A lone tyrosine is the only aromatic residue in a mostly helical patch of this target, a bacterial DUF721 domain-containing protein. Around it lies a mix of aliphatic, polar and charged side chains. The binder is a nanobody, numbered sequentially along its chain rather than by an antibody scheme.

Target sequence: MKRNDAEQIGKLIQQYLRQESLESPLNEQRLLDAWPQVLGPAASYTSNLYIRNQTLYVHLTSAALRQELMMGRELLVRTLNQRVGATVITNIIFR

Starting nanobody: DVQLVESGGGLVQPGGSLRLSCAASESISGWIFMAWYRQGPGEQRELVAVINILGETKYADSVKGRFTISRDNAKNMVYLLMSNLRPEDTAVYYCNRLSAGPWGQGTQVTVSS

The predicted pose of the binder on its target:
């Protein structure tokens, strides 16, 4: 059970006000499906990919690609959300 | 196979400008990211600039404010406008999608007085 206090209410308000996102399983799946379209051939280095708490977690088998994507993380977030047409994620964590 | 041909390099004096071009053998309109890299003598290839399909860009700190990446999807071209060039910018320059092979031959940029 999540803590249901001022911290949780603040998170919900911030999420709602900042992004107006329609968070649904469909949009999350559309974002995951967009990953290989966005990365092109480099997507083959992806070993795991999932969304939790509006964060995309990306596991990569290439350290060089990881560093390149970290440089462009903000661009990647905007690009992925744009392709879905909704604000699905606010951040990406590379593992 | 996708082929990438870089051009526009040459010998230039410090403070000078060059525009590099990258021609792809297939349409780049569906390529979400394009980038320029450079490799100096005895060095590893380093990412210099990246542009996404929306036209948003990011640059390595060493070139920020001096280099500009752009893309022209209709002409299948990516460009790197380099200004205020310094001797340390001497390198072979390559374009590519994010670390995806294959690499082209590159174009040599030499900055010397």
């Amino acid at each position: 059970m999540k803590r249901n206090d001022a911290e949780q209410i603040g998170k919900l308000i911030q999420q709602y006000l900042r992004q107006e996102s329609l968070e649904s399983p469909l949009n999350e799946q559309r974002l995951l499906d967009a990953w290989p379209q966005v990365l092109g051939p480099a997507a083959s280095y992806t070993s795991n990919l999932y969304i939790r708490n509006q964060t995309l977690y990306v596991h990569l088998t290439s350290a060089a690609l990881r560093q390149e994507l970290m440089m462009g993380r903000e661009l990647l977030v905007r690009t992925l959300n744009q392709r879905v047409g909704a604000t699905v994620i606010t951040n990406i964590i590379f593992r | 196979d996708v082929q990438l041909v870089e051009s526009g390099g040459g010998l230039v004096q410090p403070g000078g400008s060059l525009r590099l071009s990258c021609a792809a053998s297939e349409s780049i309109s569906g390529w979400i990211f394009m980038a320029w890299y450079r490799q100096g003598p005895g060095e590893q290839r380093e990412l210099v600039a990246v542009i996404n399909i929306l036209g948003e860009t990011k640059y390595a700190d060493s070139v920020k404010g001096r280099f500009t990446i752009s893309r022209d999807n209709a002409k299948n071209m990516v460009y790197l406008l380099m200004s205020n060039l310094r001797p340390e910018d001497t390198a072979v320059y390559y374009c590519n999608r994010l670390s995806a092979g294959p690499w082209g031959q590159g174009t040599q940029v030499t900055v010397s007085s």

All structures and binding effects here are computed, and none has been measured. Each candidate applies swaps to the nanobody and is compared with the reference, the best design up to that point. The first reference is the starting sequence, which has no reliably predicted position on the target.

## Candidate 1: CDR1 and CDR3

Ile32Trp with Ala100Leu ranks worse than the reference. Both swaps add hydrophobic bulk, but neither design docks convincingly, so there are no trustworthy contacts to explain the drop.

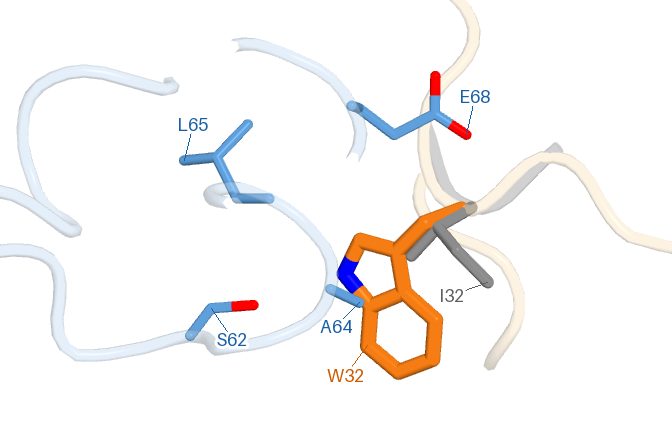
Ile32Trp near target Ser62, Ala64, Leu65 and Glu68, with the old binder laid onto the new pose, the old side chain gray, the new one orange and target residues blue. The close-ups each come from a single predicted structure, whose polar contacts are dashed; a bond that most other predictions lack is treated as absent in the text.

## Candidate 2: Positions 33 and 98

With Phe33Leu and Leu98Ser, computed binding goes down. CDR1 loses an aromatic ring and CDR3 trades a greasy side chain for a small polar one. The placement stays uncertain, leaving the cause open.

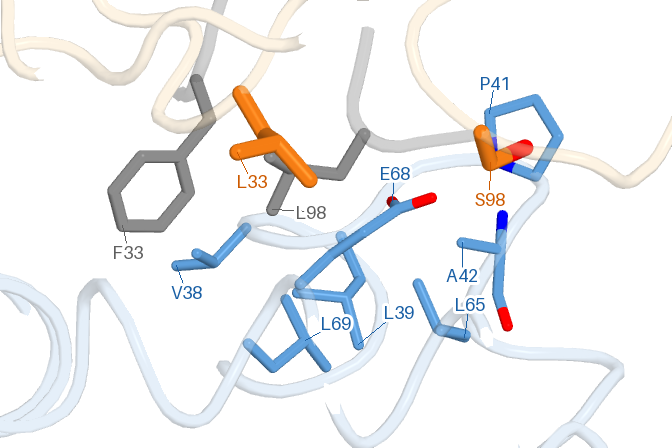
Phe33Leu and Leu98Ser with target Val38, Leu39, Pro41, Leu65 and Leu69.

## Candidate 3: Positions 56 and 98

The pair Glu56Pro and Leu98Ile is predicted to impair binding. Proline removes a charge and restricts the CDR2 backbone, while isoleucine moves a branch closer to the CDR3 backbone. Again, no dependable complex emerges to show which matters.

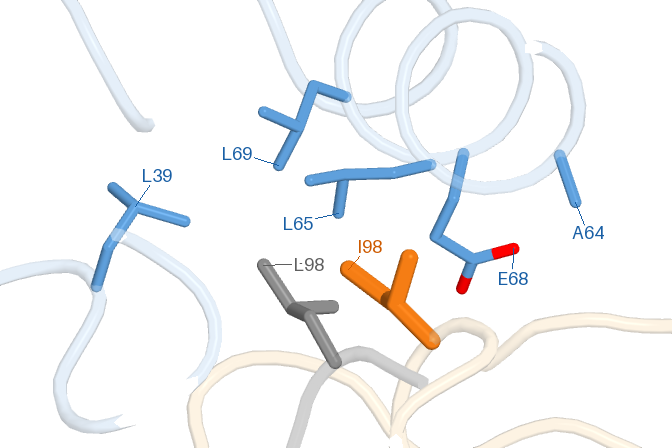
Leu98Ile with target Leu39, Leu65, Glu68 and Leu69.

## Candidate 4: A glycine and a proline

Predicted binding is weaker with Asn52Gly and Leu98Pro. Glycine tends to loosen a loop and proline to constrain one, but the docking is too uncertain to tie the result to either effect. The starting sequence remains the reference.

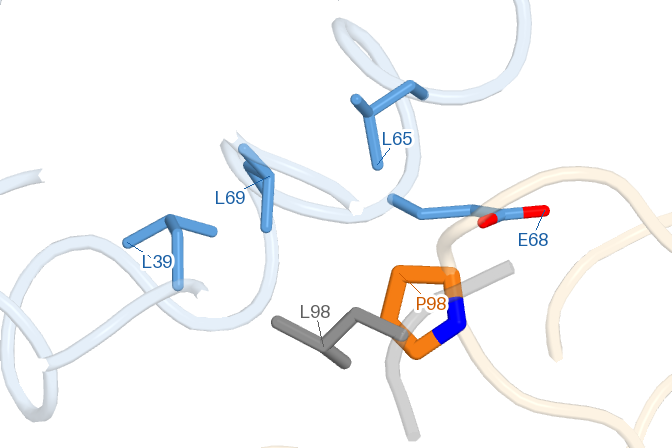
Leu98Pro with target Leu39, Leu65, Glu68 and Leu69.

## Candidate 5: Neighbors in CDR2

Ile53Gln with Leu54Ile ranks far better, and both swaps carry forward. The nanobody now has a well-defined position, with its Gln53 grazing target Arg83 and its Ile54 resting against target Gln82.

These light contacts hardly account for so large a gain. A polar residue at 53 may suit this polar stretch of helix, or the pair may reshape CDR2 so that the rest of the binding face can settle. Neither swap is tested alone.

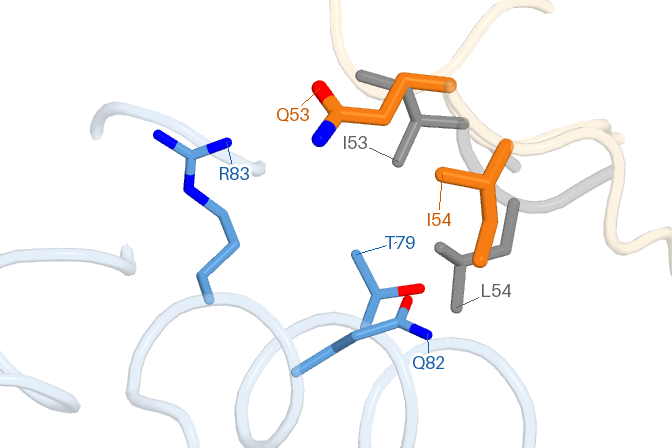
Leu54Ile and Ile53Gln with target Thr79, Gln82 and Arg83.

## Candidate 6: Two aromatic swaps

Phe33Trp and Arg97Phe are predicted to destabilize the complex severely. In the reference, the nanobody's Phe33 nestles among target Val38, Leu75, Leu76 and Thr79, and its Arg97 leans on target Pro41. The candidate can no longer be placed reliably. Tryptophan may be too large for a space that phenylalanine fits, though losing Arg97 could matter as much.

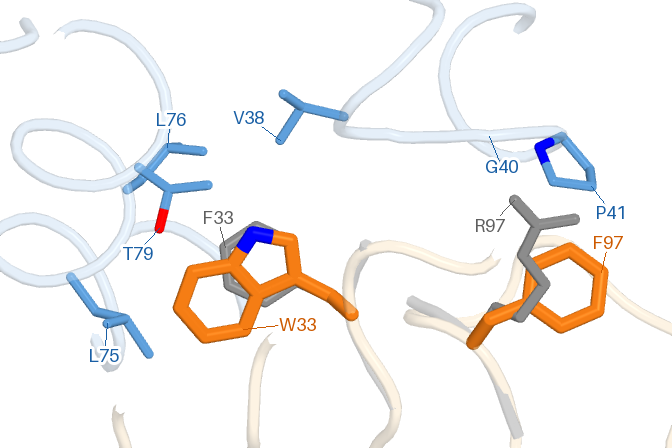
Phe33Trp and Arg97Phe laid onto the earlier design's pose, with target Val38, Pro41, Leu75, Leu76 and Thr79.

## Candidate 7: Positions 31 and 56

Computed binding goes down with Trp31Ile and Glu56Asp. Binder position 31 makes no consistent target contact with either side chain. Glu56, however, forms a salt bridge with target Arg78, whereas Asp56 hydrogen-bonds to target Gln82 instead.

Aspartate keeps the charge but is one methylene shorter, so reach is a plausible problem. An indirect effect of removing Trp31 is also possible. The reference keeps both original residues.

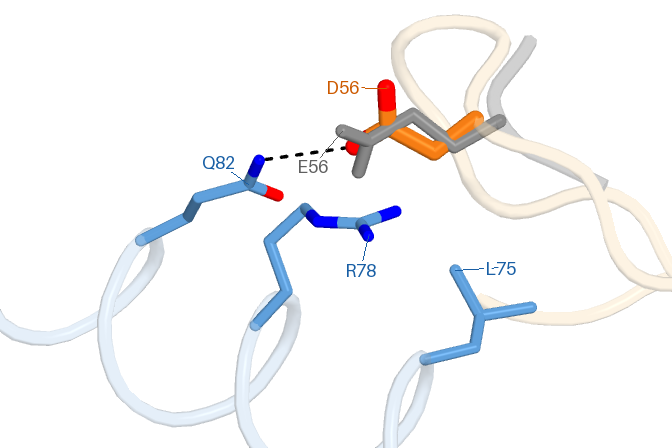
Glu56Asp with target Leu75, Arg78 and Gln82.

## Candidate 8: Positions 32 and 58

Ile32Glu with Lys58Asn is predicted to improve binding, making this the new reference. The nanobody's Ile32 lies against target Val38 and Arg83. Glu32 keeps the Val38 contact, adds Thr79 and forms a salt bridge with Arg83. Glutamate seems well suited here, with a short carbon stem for the nonpolar surface and a charged tip for the arginine.

At binder position 58, lysine touches target Met71 and Leu75 and pairs with Glu74. Asparagine gives up that salt bridge, stays against Leu75 and hydrogen-bonds to the Met71 backbone. The binder's Glu56 also gains a hydrogen bond to target Gln82. The credit belongs to the two swaps jointly.

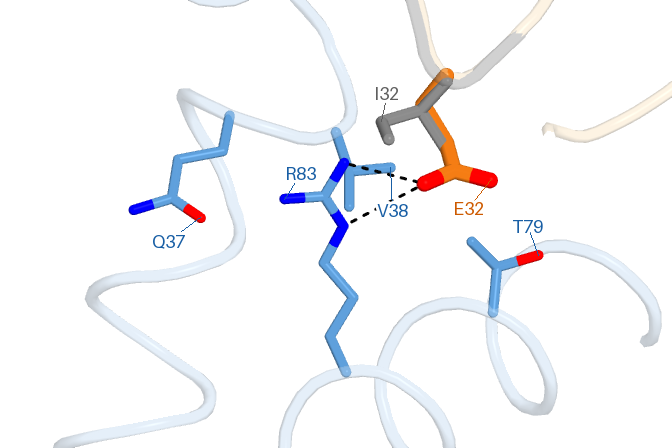
Ile32Glu with target Gln37, Val38, Thr79 and Arg83.

## Candidate 9: Positions 54 and 99

Predicted binding is stronger with Ile54Val and Ser99Asp, so both join the reference. Val54 only brushes target Gln82, as Ile54 does by this stage. The nanobody's Ser99 hydrogen-bonds to target Glu68, while Asp99 puts a negative charge close to that same acid. The binder's Val50 also loses contact with target Leu75.

The contacts do not explain this gain, since neighboring like charges normally repel. Valine could be helping enough to cover a cost at 99, or aspartate could favor a useful CDR3 shape.

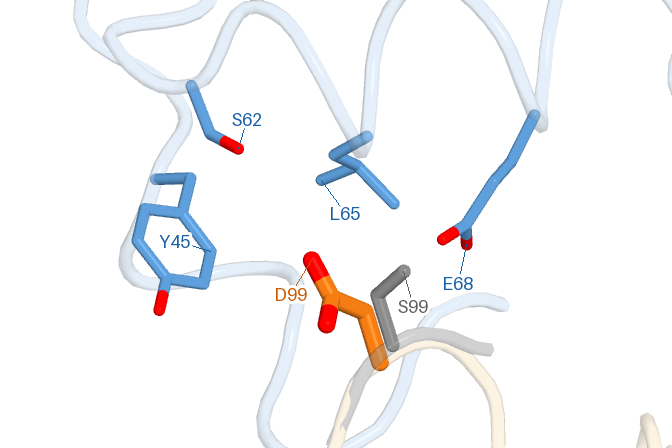
Ser99Asp with target Tyr45, Ser62, Leu65 and Glu68.

## Candidate 10: Two swaps in CDR1

Gly30Val with Glu32Leu ranks far worse. The binder's Gly30 has no regular contact with the target, while Glu32 touches target Val38 and Thr79 and pairs with Arg83. After the swaps, the docking becomes uncertain. Leucine cannot make that salt bridge, and valine may also strain a loop that relies on glycine's flexibility.

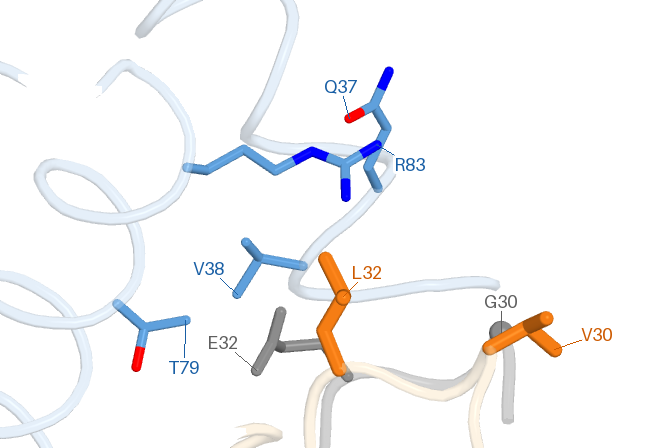
Glu32Leu and Gly30Val with target Gln37, Val38, Thr79 and Arg83.

## Candidate 11: Positions 32 and 100

Computed binding drops sharply with Glu32Met and Ala100Trp, and the model loses its defined placement. Methionine offers length but no charge for target Arg83. The binder's Ala100 sits against target Pro41, where a tryptophan may not have room. Either swap could be responsible.

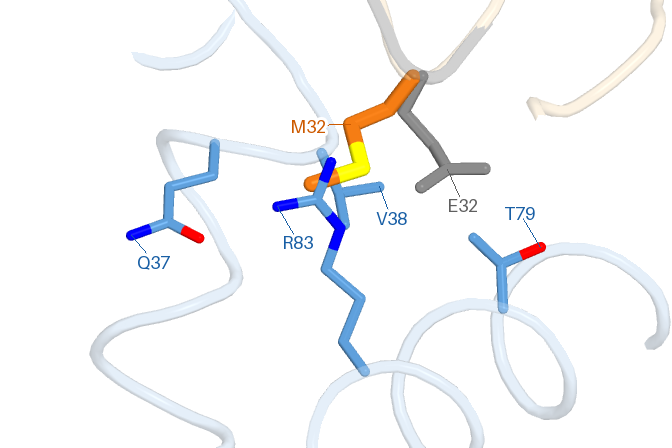
Glu32Met laid onto the earlier design's pose, with target Gln37, Val38, Thr79 and Arg83.

## Candidate 12: Positions 59 and 98

Tyr59Arg and Leu98Ser are predicted to impair binding heavily. The reference's Tyr59 just reaches target Met71, and its Leu98 skims target Leu39, Ala42 and Leu69. The candidate has no reliable docking.

Such faint contacts are a thin explanation for so large a loss. These residues may support the nanobody's own shape, or Leu98 may shelter a nonpolar patch that serine leaves exposed.

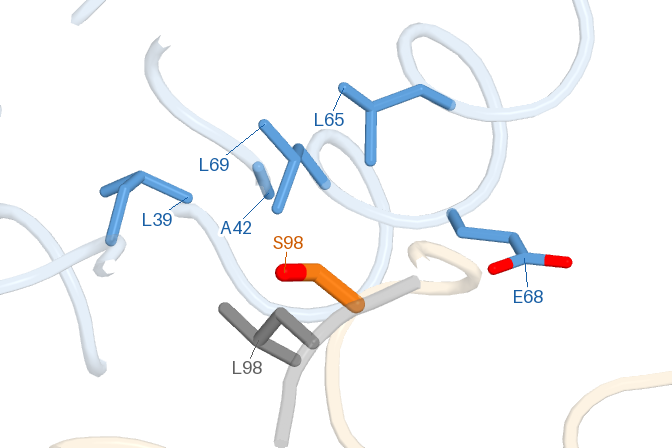
Leu98Ser with target Leu39, Ala42, Leu65, Glu68 and Leu69.

## Candidate 13: Acids to amides

With Glu32Gln and Asp99Asn, predicted binding is much weaker. This comparison is informative because the side chains keep nearly the same shape and the complex stays well defined. The binder's Gln32 still touches target Val38 and Thr79 but loses the salt bridge to Arg83. Its Asn99 lies against target Glu68 without the like-charge conflict.

Removing that conflict ought to help, so the missing salt bridge is the simplest explanation. Still, Asp99 may contribute something that its contacts do not reveal.

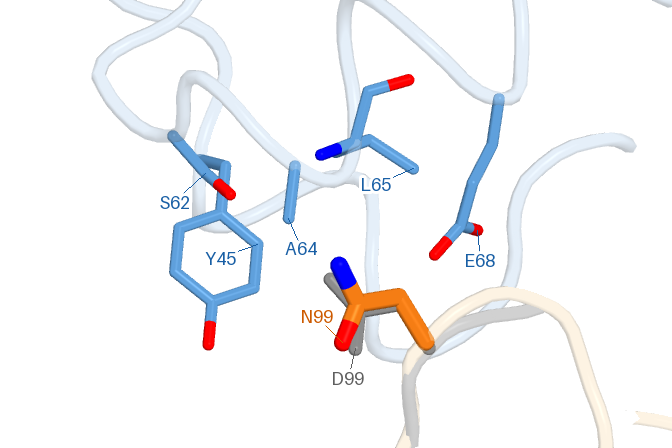
Asp99Asn with target Tyr45, Ser62, Ala64, Leu65 and Glu68.

## Candidate 14: Positions 52 and 56

Asn52Leu with Glu56Gln is predicted to destabilize the complex greatly. In the reference, the nanobody's Asn52 hydrogen-bonds to target Thr79, while Glu56 pairs with Arg78 and hydrogen-bonds to Gln82. Leucine has no side-chain group for the first bond, and glutamine has no charge for the salt bridge. Disrupting both polar anchors probably explains why the candidate finds no clear position.

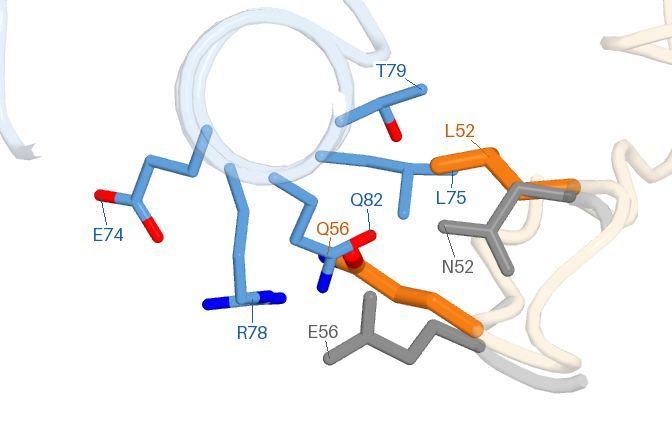
Glu56Gln and Asn52Leu laid onto the earlier design's pose, with target Leu75, Arg78, Thr79 and Gln82.

## Candidate 15: Positions 56 and 99

The combination of Glu56Ser and Asp99Ile ranks far worse. The binder's Ser56 makes only glancing contact with target Leu75, Arg78 and Gln82, losing glutamate's salt bridge and hydrogen bond. Ile99 replaces the like-charge contact with packing against target Ala64, Leu65 and Glu68.

Elsewhere, the binder's Val50 regains target Leu75, while its Leu47 comes away from Glu68. The added nonpolar contact apparently does not make up for what is lost.

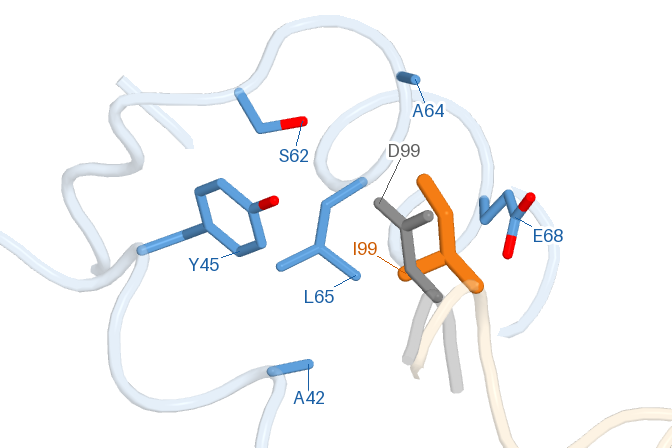
Asp99Ile with target Tyr45, Ala64, Leu65 and Glu68.

## Candidate 16: Positions 32 and 97

Computed binding falls steeply with Glu32Asp and Arg97Lys. Both swaps preserve charge, yet the complex is no longer predicted with confidence. Aspartate may be too short to lie along target Val38 and Thr79 while reaching Arg83. Lysine lacks arginine's flat guanidinium group and may sit differently against target Pro41. For at least one of these positions, charge alone is not enough.

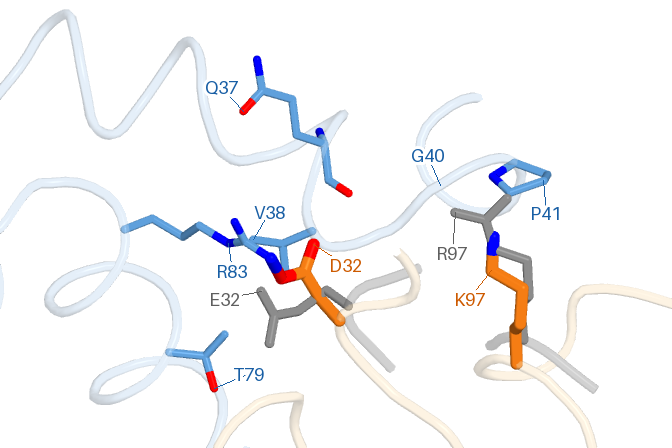
Glu32Asp and Arg97Lys with target Val38, Pro41, Thr79 and Arg83.

## Candidate 17: A methionine and a tyrosine

Glu56Met and Asp99Tyr leave predicted binding far weaker. The binder's Met56 lies against target Leu75 and Arg78, but the salt bridge and the hydrogen bond to Gln82 are gone. Tyr99 spreads over target Tyr45, Ala64, Leu65 and Glu68, and the binder's Val50 again meets Leu75.

As in candidate 15, more packing accompanies a much poorer result. Both candidates remove the acids at 56 and 99 together, so the two losses cannot be separated.

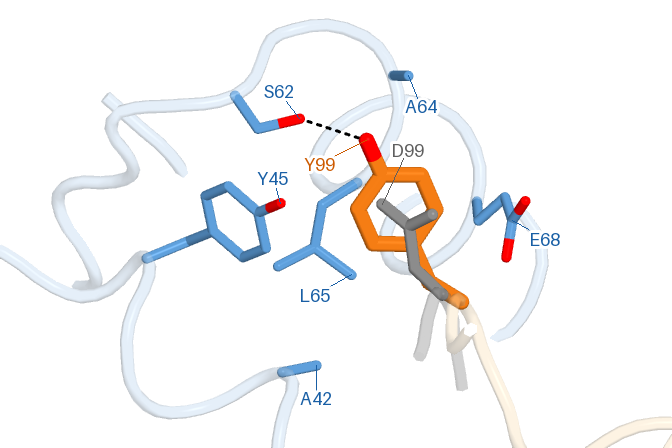
Asp99Tyr with target Tyr45, Ala64, Leu65 and Glu68.

## Candidate 18: Positions 32 and 33

Glu32Gly with Phe33Pro ranks far worse and has no dependable docking. Glycine removes the side chain that pairs with target Arg83, and proline removes the ring seated among target Val38, Leu75, Leu76 and Thr79. Both may also distort CDR1.

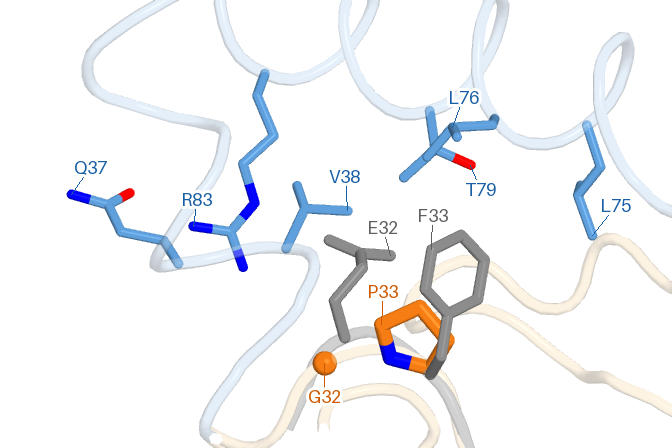
Phe33Pro and Glu32Gly laid onto the earlier design's pose, with target Val38, Leu75, Leu76, Thr79 and Arg83.

## What the predictions favor

The best design overall is candidate 9, which ranks far better than the start and has a confidently predicted interface. Its net changes are Ile32Glu, Ile53Gln, Leu54Val, Lys58Asn and Ser99Asp.

Final nanobody: DVQLVESGGGLVQPGGSLRLSCAASESISGWEFMAWYRQGPGEQRELVAVINQVGETNYADSVKGRFTISRDNAKNMVYLLMSNLRPEDTAVYYCNRLDAGPWGQGTQVTVSS

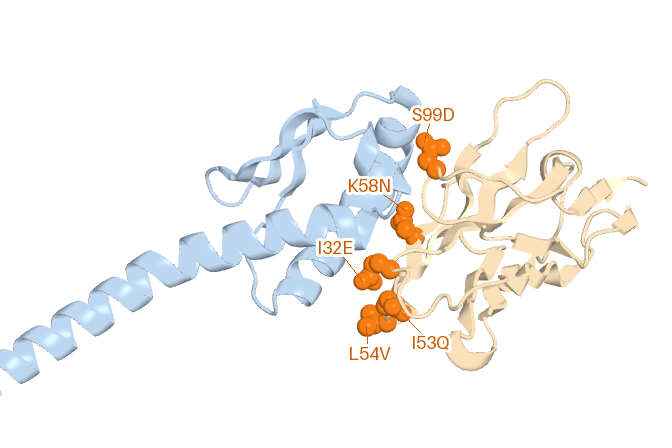
The whole final complex, with the target pale blue, the binder pale orange and the side chains that differ from the start as orange spheres.

The predictions favor a hydrophobic center with well-placed polar groups around it. The nanobody's Phe33 covers target Val38, Leu75, Leu76 and Thr79. Beside it, Glu32 and Glu56 pair with target Arg83 and Arg78, respectively, and both appear to benefit from glutamate's length as well as its charge. Small amides suit binder positions 52 and 58, where they hydrogen-bond to target Thr79 and the Met71 backbone.

In CDR3, Arg97 and a small Ala100 meet target Pro41, and Leu98 is worth keeping despite its light contacts. The framework contributes too, with Tyr37 hydrogen-bonding to target Glu68 and Leu47 lying against Glu68 and Met71, though neither is varied. Gln53, Val54 and Asp99 all belong to favored combinations, but their contacts say little about why.

Every swap comes paired with another, so these single-position preferences are inferences. With that limit, the predictions argue against shortening or neutralizing the two glutamates, replacing Phe33, enlarging Ala100, or trading the salt bridges for extra hydrophobic contact.